The starting design was a helical minibinder of 65 residues, directed at a response regulator from a Chloroflexota bacterium.

Target sequence: METSAQARKVVLVVEDDEAIGQLIADAISDEPGYCAIHVAAPAAAIEATKHVTPDVMVVDVRLPGMSGFELYDRLKRDPRTSKVPVLFETASGAEALSEFRRRGIATYIKKPFDLNVVVAYVKRLASGPSAGSPLASARPRRA

Starting binder: MKEELFKKAEEYLDKGDSEGYLKVMDELRKEYEKNPSPEDKEKILKLAVRYFQLKEEAEKAAASQ

Predicted structure:
């Protein structure tokens, strides 16, 4: 399958740890057809998405000043950003799982994580239709 | 062409002209909506991130007074 080098997917990584955020962004940007932009603050993500939207966001649950859940809720309220897929990173805990369940969120990974797993989730979310199921190996006749 | 708008946005950021920058970005958004392209999406997002960083730096410098 040919990946178009000119049709890059843009991923916005929201992670307050500069070193971790840059590692995630670099891993995504190394994937052909992908470009990642790292921001350290949820306010930066809000500013960045005012004009156009990324194809996927990777959002740390724990962020200074505004949790990743609060950022998500703001994005969901705006029709322009409400459809942007979000991959959460979490240190885990019963409270985070409860918040995911309450919002119907199934797309998260626990720290510590393998960067290859992050890239795999991002690619799946960017491809659109498969929440946890790769459609590339299936050929649905109706889709 | 959107190329001129991108150049203007960068010039306004270089000069610290927030008002000029925001006007050009609104034009870029409108043009993008008419003719979306992945390359322009990446550029617009990067400009907005740079704007936020410059604004935060200016606010920190003022608060140090």
């Amino acid at each position: 399958m040919e990946t178009s080098a000119q049709a890059r997917k843009v991923v916005l990584v929201v992670e307050d740890d500069e070193a971790i955020g840059q590692l995630i962004a670099d891993a995504i940007s190394d994937e052909p057809g992908y470009c990642a932009i790292h921001v350290a603050a949820p306010a930066a993500a809000i500013e960045a998405t005012k004009h156009v939207t990324p194809d996927v966001m990777v959002v740390d649950v724990r962020l200074p000043g505004m949790s990743g859940f609060e950022l998500y809720d703001r994005l969901k309220r705006d029709p322009r950003t409400s459809k942007v897929p979000v991959l959460f990173e979490t240190a885990s805990g019963a409270e985070a799982l409860s918040e995911f369940r309450r919002r119907g969120i199934a797309t998260y990974i626990k720290k510590p994580f393998d960067l290859n797993v992050v890239v795999a989730y991002v690619k799946r979310l960017a491809s659109g239709p498969s929440a946890g199921s790769p459609l590339a190996s299936a050929r649905p006749r109706r889709a | 062409m959107k190329e001129e708008l991108f150049k203007k946005a960068e010039e306004y950021l270089d000069k610290g002209d927030s008002e000029g920058y925001l006007k050009v970005m609104d034009e870029l958004r409108k043009e993008y909506e008419k003719n979306p392209s992945p390359e322009d999406k990446e550029k617009i997002l990067k400009l907005a991130v740079r704007y936020f960083q410059l604004k935060e730096e200016a606010e920190k410098a003022a608060a140090s007074q």

The binder's third helix lay across a largely nonpolar surface formed by the target's strand residues Val10, Ile37 and Val39, its helix from Ala43 to Ala48, and its loop at Val52. Near the start of the third helix, binder Lys41 and Glu42 formed salt bridges with target Asp55 and Arg8, respectively. The second helix met target His51 and Val52. All structures and binding changes were computed, not measured, with outcomes reflecting how a structure predictor scored each interface.

## Candidate 1: E39K and K46Y

Both substitutions fell in the third helix, where Glu39 grazed target Gln6 and Lys46 rested against target Ile37. Predicted affinity decreased, and the starting design was retained. Lys39 found no steady partner, and Tyr46 only brushed Ile37. A rigid ring may fit there less readily than lysine's flexible chain, though neither substitution was tested alone.

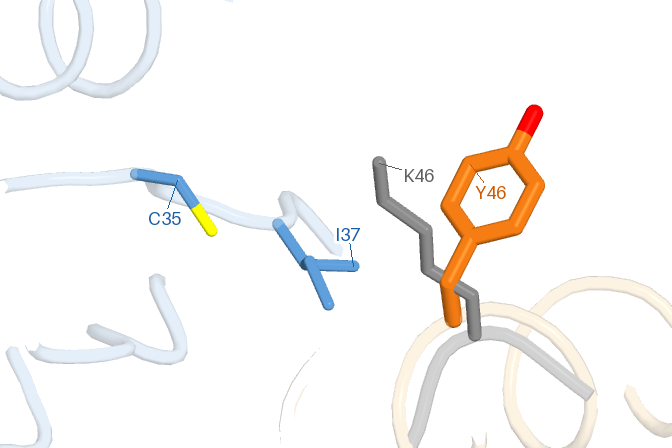
K46Y near target Cys35 and Ile37, with the old side chain gray, the new one orange and target residues blue. These views use one predicted model apiece and draw its polar contacts as dashes; the text goes by what most predictions agree on, which may be fewer bonds.

## Candidate 2: E39K and K41E

Charges were reversed at binder Glu39, beside target Gln6, and at Lys41, which touched target Val10 and paired with Asp55. Predicted affinity was far lower, and both were dropped. The binder could no longer be placed reliably. Repulsion between Glu41 and Asp55 is a plausible cause, although E39K may have contributed.

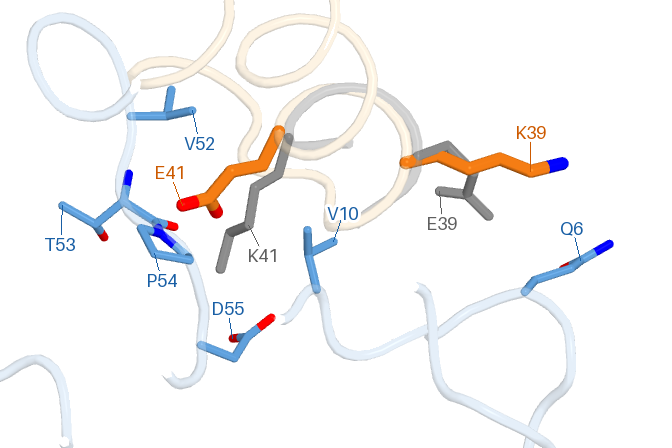
K41E and E39K laid onto the earlier pose, with target Gln6, Val10 and Asp55.

## Candidate 3: M25F and K55R

Met25, in the second helix, leaned on target His51, while Lys55, in the third, scarcely reached target Glu47. The pair was computed to be unfavorable and was discarded. Phe25 still met His51 and Arg55 lay against Glu47, but the binder shifted. Its Tyr21 gained a hydrogen bond to His51, while its Arg29, Tyr32 and Lys41 lost target His51, Val52 and Val10, respectively. Those losses may have outweighed the gains.

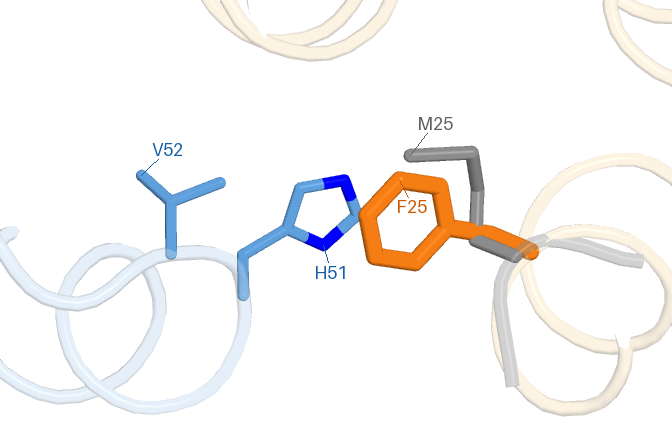
M25F beside target His51 and Val52, with the old binder laid onto the new pose.

## Candidate 4: E42W and F52M

Binder Glu42 paired with target Arg8 and touched Val10 and Cys35; binder Phe52 covered target Ala43, Ala44 and Glu47. Predicted affinity was essentially unchanged, so neither substitution was kept. Trp42 traded the salt bridge for added contact with target Ala36 and Ile37, and Met52 retained phenylalanine's partners. Both may have been tolerated, or their effects may have cancelled.

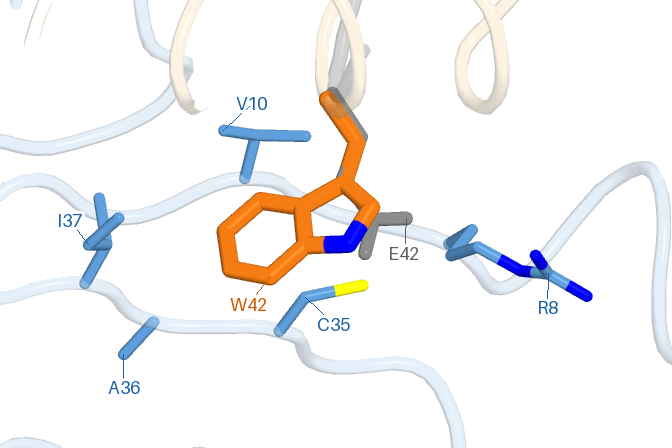
E42W among target Arg8, Val10, Cys35, Ala36 and Ile37.

## Candidate 5: Y51L

Binder Tyr51 lay against Glu47 on the target's helix. Leucine was inferior by the score and was set aside. It only skimmed target Glu47 and His51, suggesting that it lacked the ring's reach. A new salt bridge from binder Lys55 to Glu47 did not compensate.

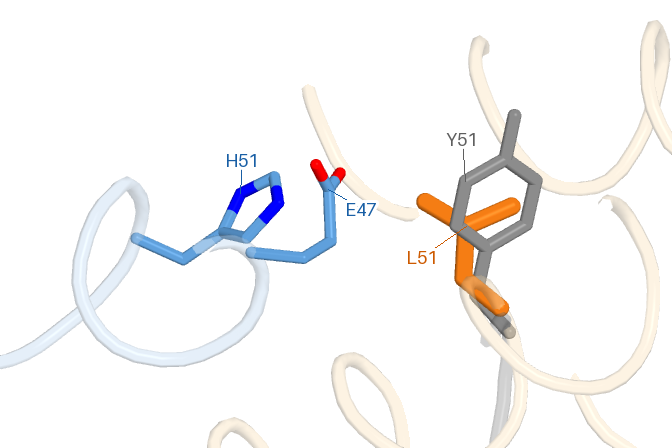
Y51L beside target Glu47 and His51.

## Candidate 6: F52R

Arginine replaced the binder ring covering target Ala43, Ala44 and Glu47. Predicted affinity decreased, so phenylalanine stayed. Arg52 touched only Ala44 and formed no salt bridge with Glu47. The alanine methyl groups probably suit a broad, uncharged side chain better.

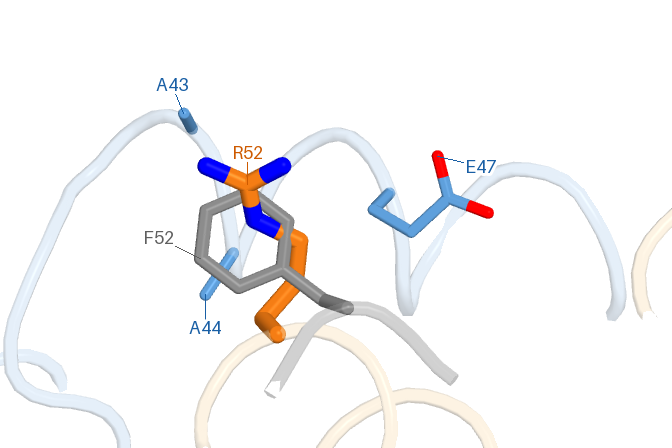
F52R over target Ala43, Ala44 and Glu47.

## Candidate 7: K41Y

Binder Lys41, which lay along target Val10 and paired with Asp55, was changed alone. The substitution was computed to be strongly unfavorable and was rejected. No dependable bound arrangement emerged. Tyrosine cannot supply the positive charge, and its bulk may also have been hard to accommodate.

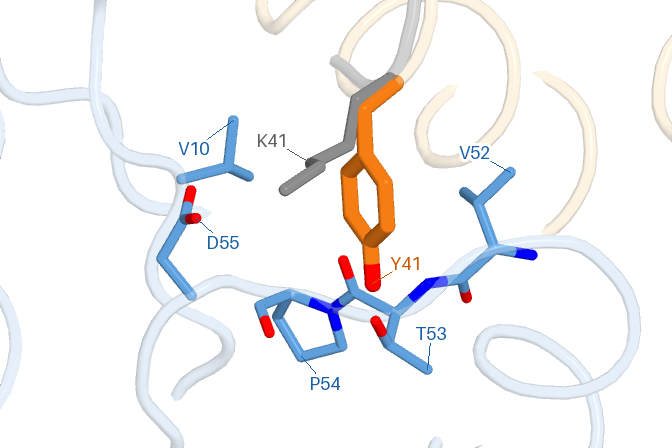
K41Y laid onto the earlier pose, with target Val10 and Val52 through Asp55.

## Candidate 8: E42V and V49I

Binder Glu42 contacted target Arg8, Val10 and Cys35, and Val49, two turns along, sat on target Val39. Predicted affinity increased, making this the best design so far. Val42 kept only Val10, while Ile49 reached target Ala48 as well as Val39. Binder Lys41 gained target Val52 and a hydrogen bond to the Thr53 backbone, though binder Leu45 lost Val10 and Pro54. A closer nonpolar fit may explain the gain, but neither substitution can take sole credit.

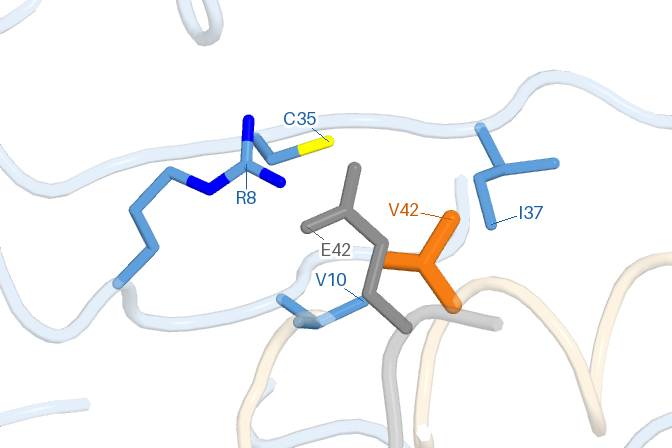
E42V near target Arg8, Val10, Cys35 and Ile37.

## Candidate 9: P38Y

Pro38, at the start of the third helix, rested on target loop residues Ala7 and Arg8. Tyrosine scored about the same and was not adopted. It touched target Arg8, Lys9, Val10 and Cys35, while binder Lys41 lost some contact with target Thr53. The wider footprint brought no evident benefit.

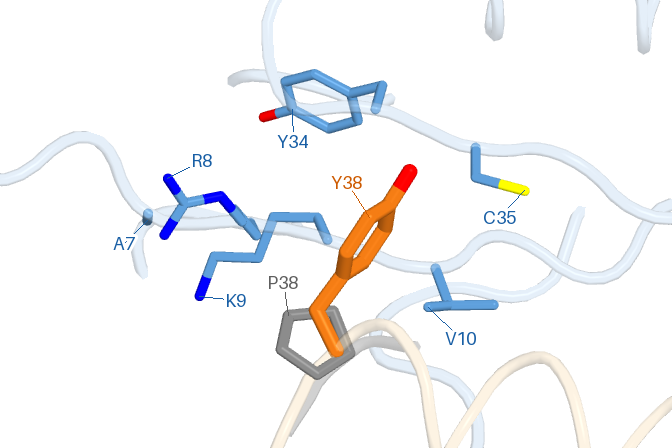
P38Y with target Ala7 through Val10, Tyr34 and Cys35.

## Candidate 10: M25Q

Glutamine, similar in length but polar, replaced binder Met25 against target His51. Predicted affinity decreased sharply, and methionine was retained. Gln25 still touched His51, so the contacts do not explain the drop. Possibly a partly buried amide is costlier there than a nonpolar thioether.

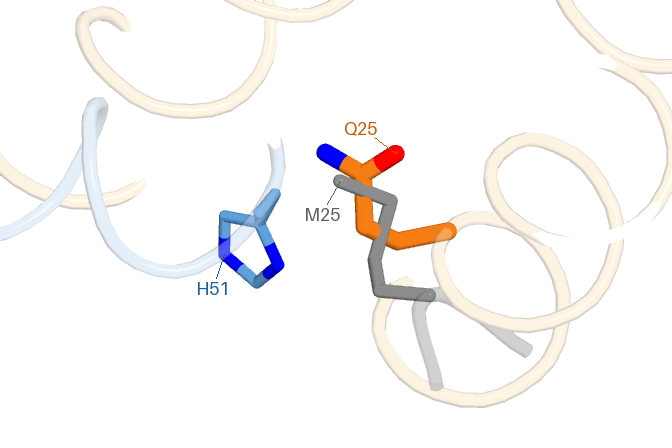
M25Q beside target His51.

## Candidate 11: L45Y

Binder Leu45 sat centrally, among target Ile37, Ala48 and Val52. The tyrosine variant was far inferior by the score and was discarded. Yet Tyr45 kept those partners, added target Val10 and Pro54, and hydrogen bonded to the backbone of Val52 and Thr53. Binder Ile49 lost target Ala48, hinting that the larger ring disturbed the neighboring fit, but the contacts alone poorly explain so large a loss.

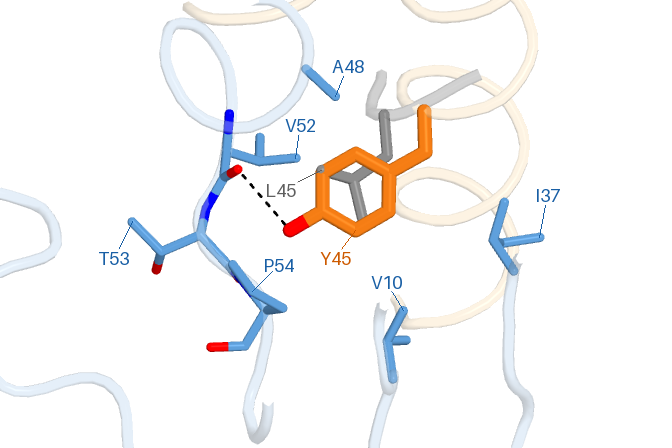
L45Y among target Val10, Ile37, Ala48 and Val52 through Pro54.

## Candidate 12: P38N

Asparagine took the place of binder Pro38 against target Ala7 and Arg8. Predicted affinity was lower, and the change was dropped. Asn38 kept both partners, reached target Val10 and hydrogen bonded to the Arg8 backbone, leaving the decline unexplained by its contacts.

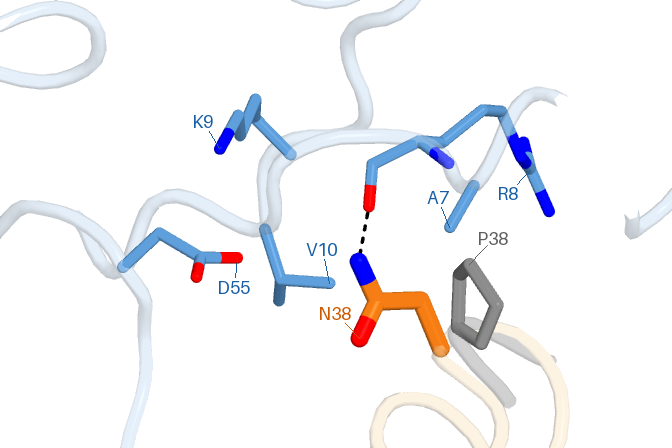
P38N near target Ala7 through Val10 and Asp55.

## Candidate 13: R29K and P38R

Arg29, in the second helix, touched target His51 and lay near the like-charged target Arg80; binder Pro38 met target Ala7 and Arg8. Together the substitutions were computed to be highly unfavorable, and neither was kept. Lys29 lost His51 but remained near Arg80, Arg38 touched only Arg8, and binder Ala48 and Tyr51 lost target Glu47. Lost packing and repulsion between positive charges could both have contributed.

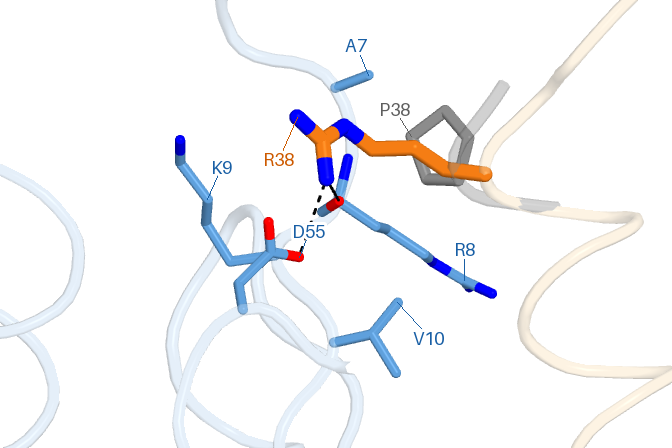
P38R near target Ala7 through Val10 and Asp55.

## Candidate 14: D26I and K41N

Binder Asp26 had no lasting target contact, whereas Lys41 engaged target Val10, Val52, Thr53 and Asp55. Predicted affinity was much lower, so both were rejected. Ile26 likewise found no partner. Asn41 kept Val10, Val52 and the hydrogen bond to Thr53, but lost the Asp55 salt bridge. That loss is the likeliest cause, consistent with the other Lys41 replacements, though D26I cannot be excluded.

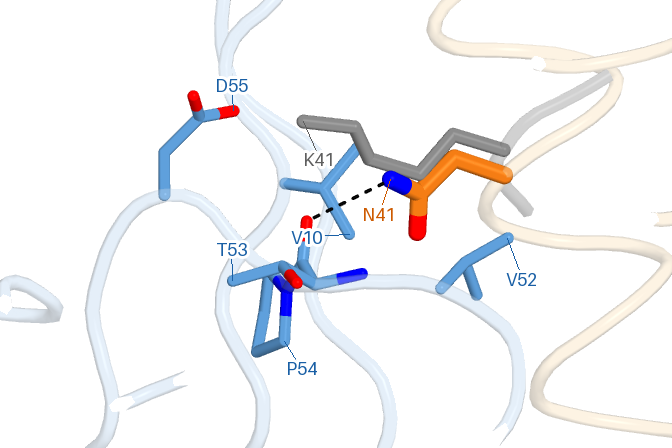
K41N with target Val10 and Val52 through Asp55.

## Candidate 15: I44H

Binder Ile44 made a nonpolar contact with target Val52. With histidine, predicted affinity decreased, and isoleucine stayed. His44 still met Val52, but binder Met25 lost target His51 and binder Ala48 lost target Glu47. The polar ring may have altered how both helices settled.

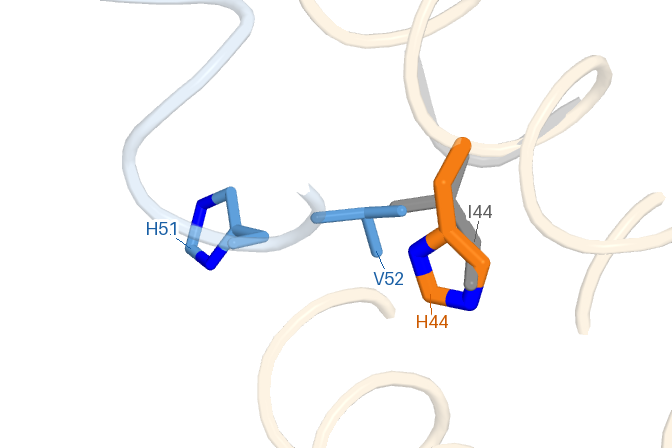
I44H beside target His51 and Val52.

## Candidate 16: F52Y

This substitution added a hydroxyl to the binder ring lying over target Ala43, Ala44 and Glu47. It was computed to be favorable and joined E42V and V49I in the best design so far. Tyr52 kept those contacts and reached target loop residue Ala41, probably extending the ring's coverage without disrupting its fit.

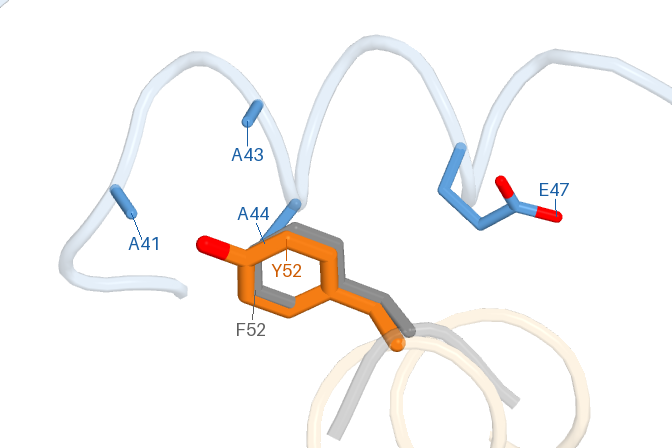
F52Y over target Ala41, Ala43, Ala44 and Glu47.

## Candidate 17: Y52E

Glutamate replaced binder Tyr52, which spanned target Ala41, Ala43, Ala44 and Glu47. The result was inferior by the score, and tyrosine remained. Glu52 lost Ala41 and brought a negative charge close to Glu47. As with arginine, a charged group seemed poorly matched to this alanine-rich patch.

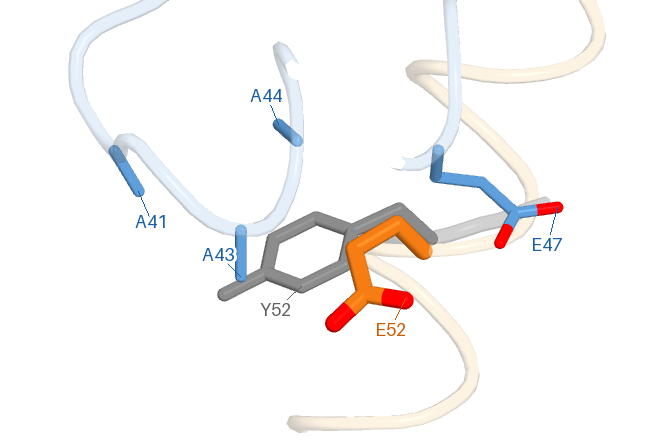
Y52E over target Ala41, Ala43, Ala44 and Glu47.

## Candidate 18: V42L

Binder Val42 touched only target Val10. Leucine left predicted affinity about level and was not carried forward. Leu42 also reached target Cys35 and Ile37, and binder Leu45 regained target Pro54. The position apparently had room for more bulk without rewarding it.

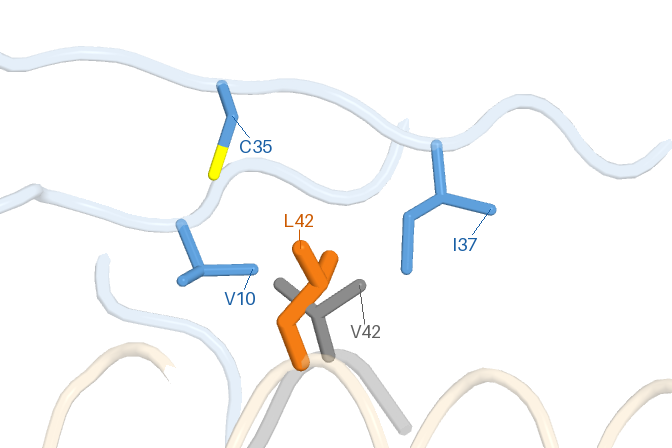
V42L against target Val10, Cys35 and Ile37.

## Candidate 19: P38S and E39D

Binder Pro38 now rested on target Arg8, and Glu39 lightly brushed target Gln6. Predicted affinity was higher, and both substitutions were kept. Ser38 lay against Arg8 and hydrogen bonded to its backbone, while Asp39 formed a salt bridge with its side chain. Since Asn38 had made a similar hydrogen bond without benefit, the salt bridge may matter more, but the effects were not separated.

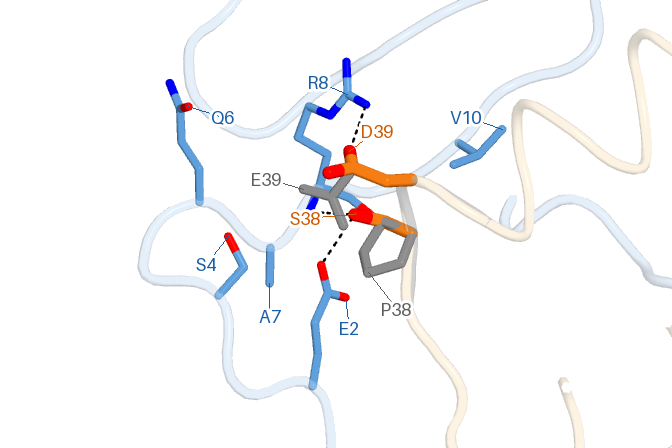
P38S and E39D near target Gln6, Ala7, Arg8 and Val10.

## The final design and what the predictions favor

Candidate 19 was the best overall, carrying P38S, E39D, E42V, V49I and F52Y. Its interface was confidently modelled, and its predicted affinity was far higher than the starting design's.

Final binder: MKEELFKKAEEYLDKGDSEGYLKVMDELRKEYEKNPSSDDKVKILKLAIRYYQLKEEAEKAAASQ

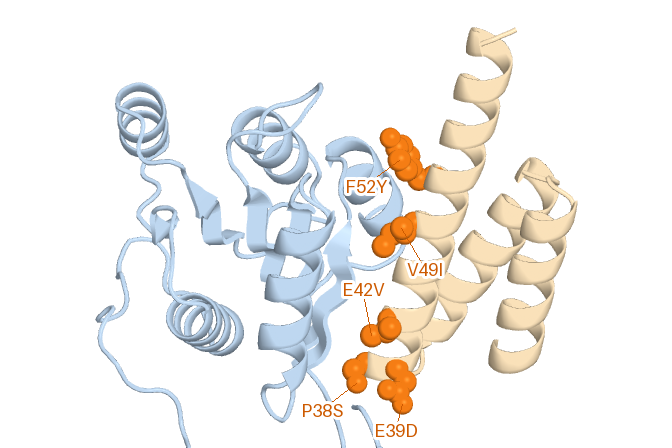
The final complex, with the target pale blue, the binder pale orange and side chains that differ from the start as orange spheres.

The predictions favor a nonpolar helical face supported by specific charge pairs. At its center, binder Ile44, Leu45 and Ile49 supply aliphatic side chains to target Ile37, Val39, Ala48 and Val52, with valine or leucine serving about equally at binder position 42. Binder Lys41 appears central to the fit, pairing with target Asp55: every candidate that replaced it fared far worse. Nearby, binder Ser38 and Asp39 are favored together against target Arg8.

Farther along, tyrosines at binder positions 51 and 52 are preferred over target Glu47 and the neighboring alanines. On the second helix, the predictions favor keeping Met25, and more tentatively Arg29, against target His51.

They argue against either charge at binder position 52, glutamine at 25, histidine at 44, tyrosine at 45 and the shorter leucine at 51. Added contacts alone were a poor guide, since several side chains that touched more of the target left predicted affinity unchanged or lower.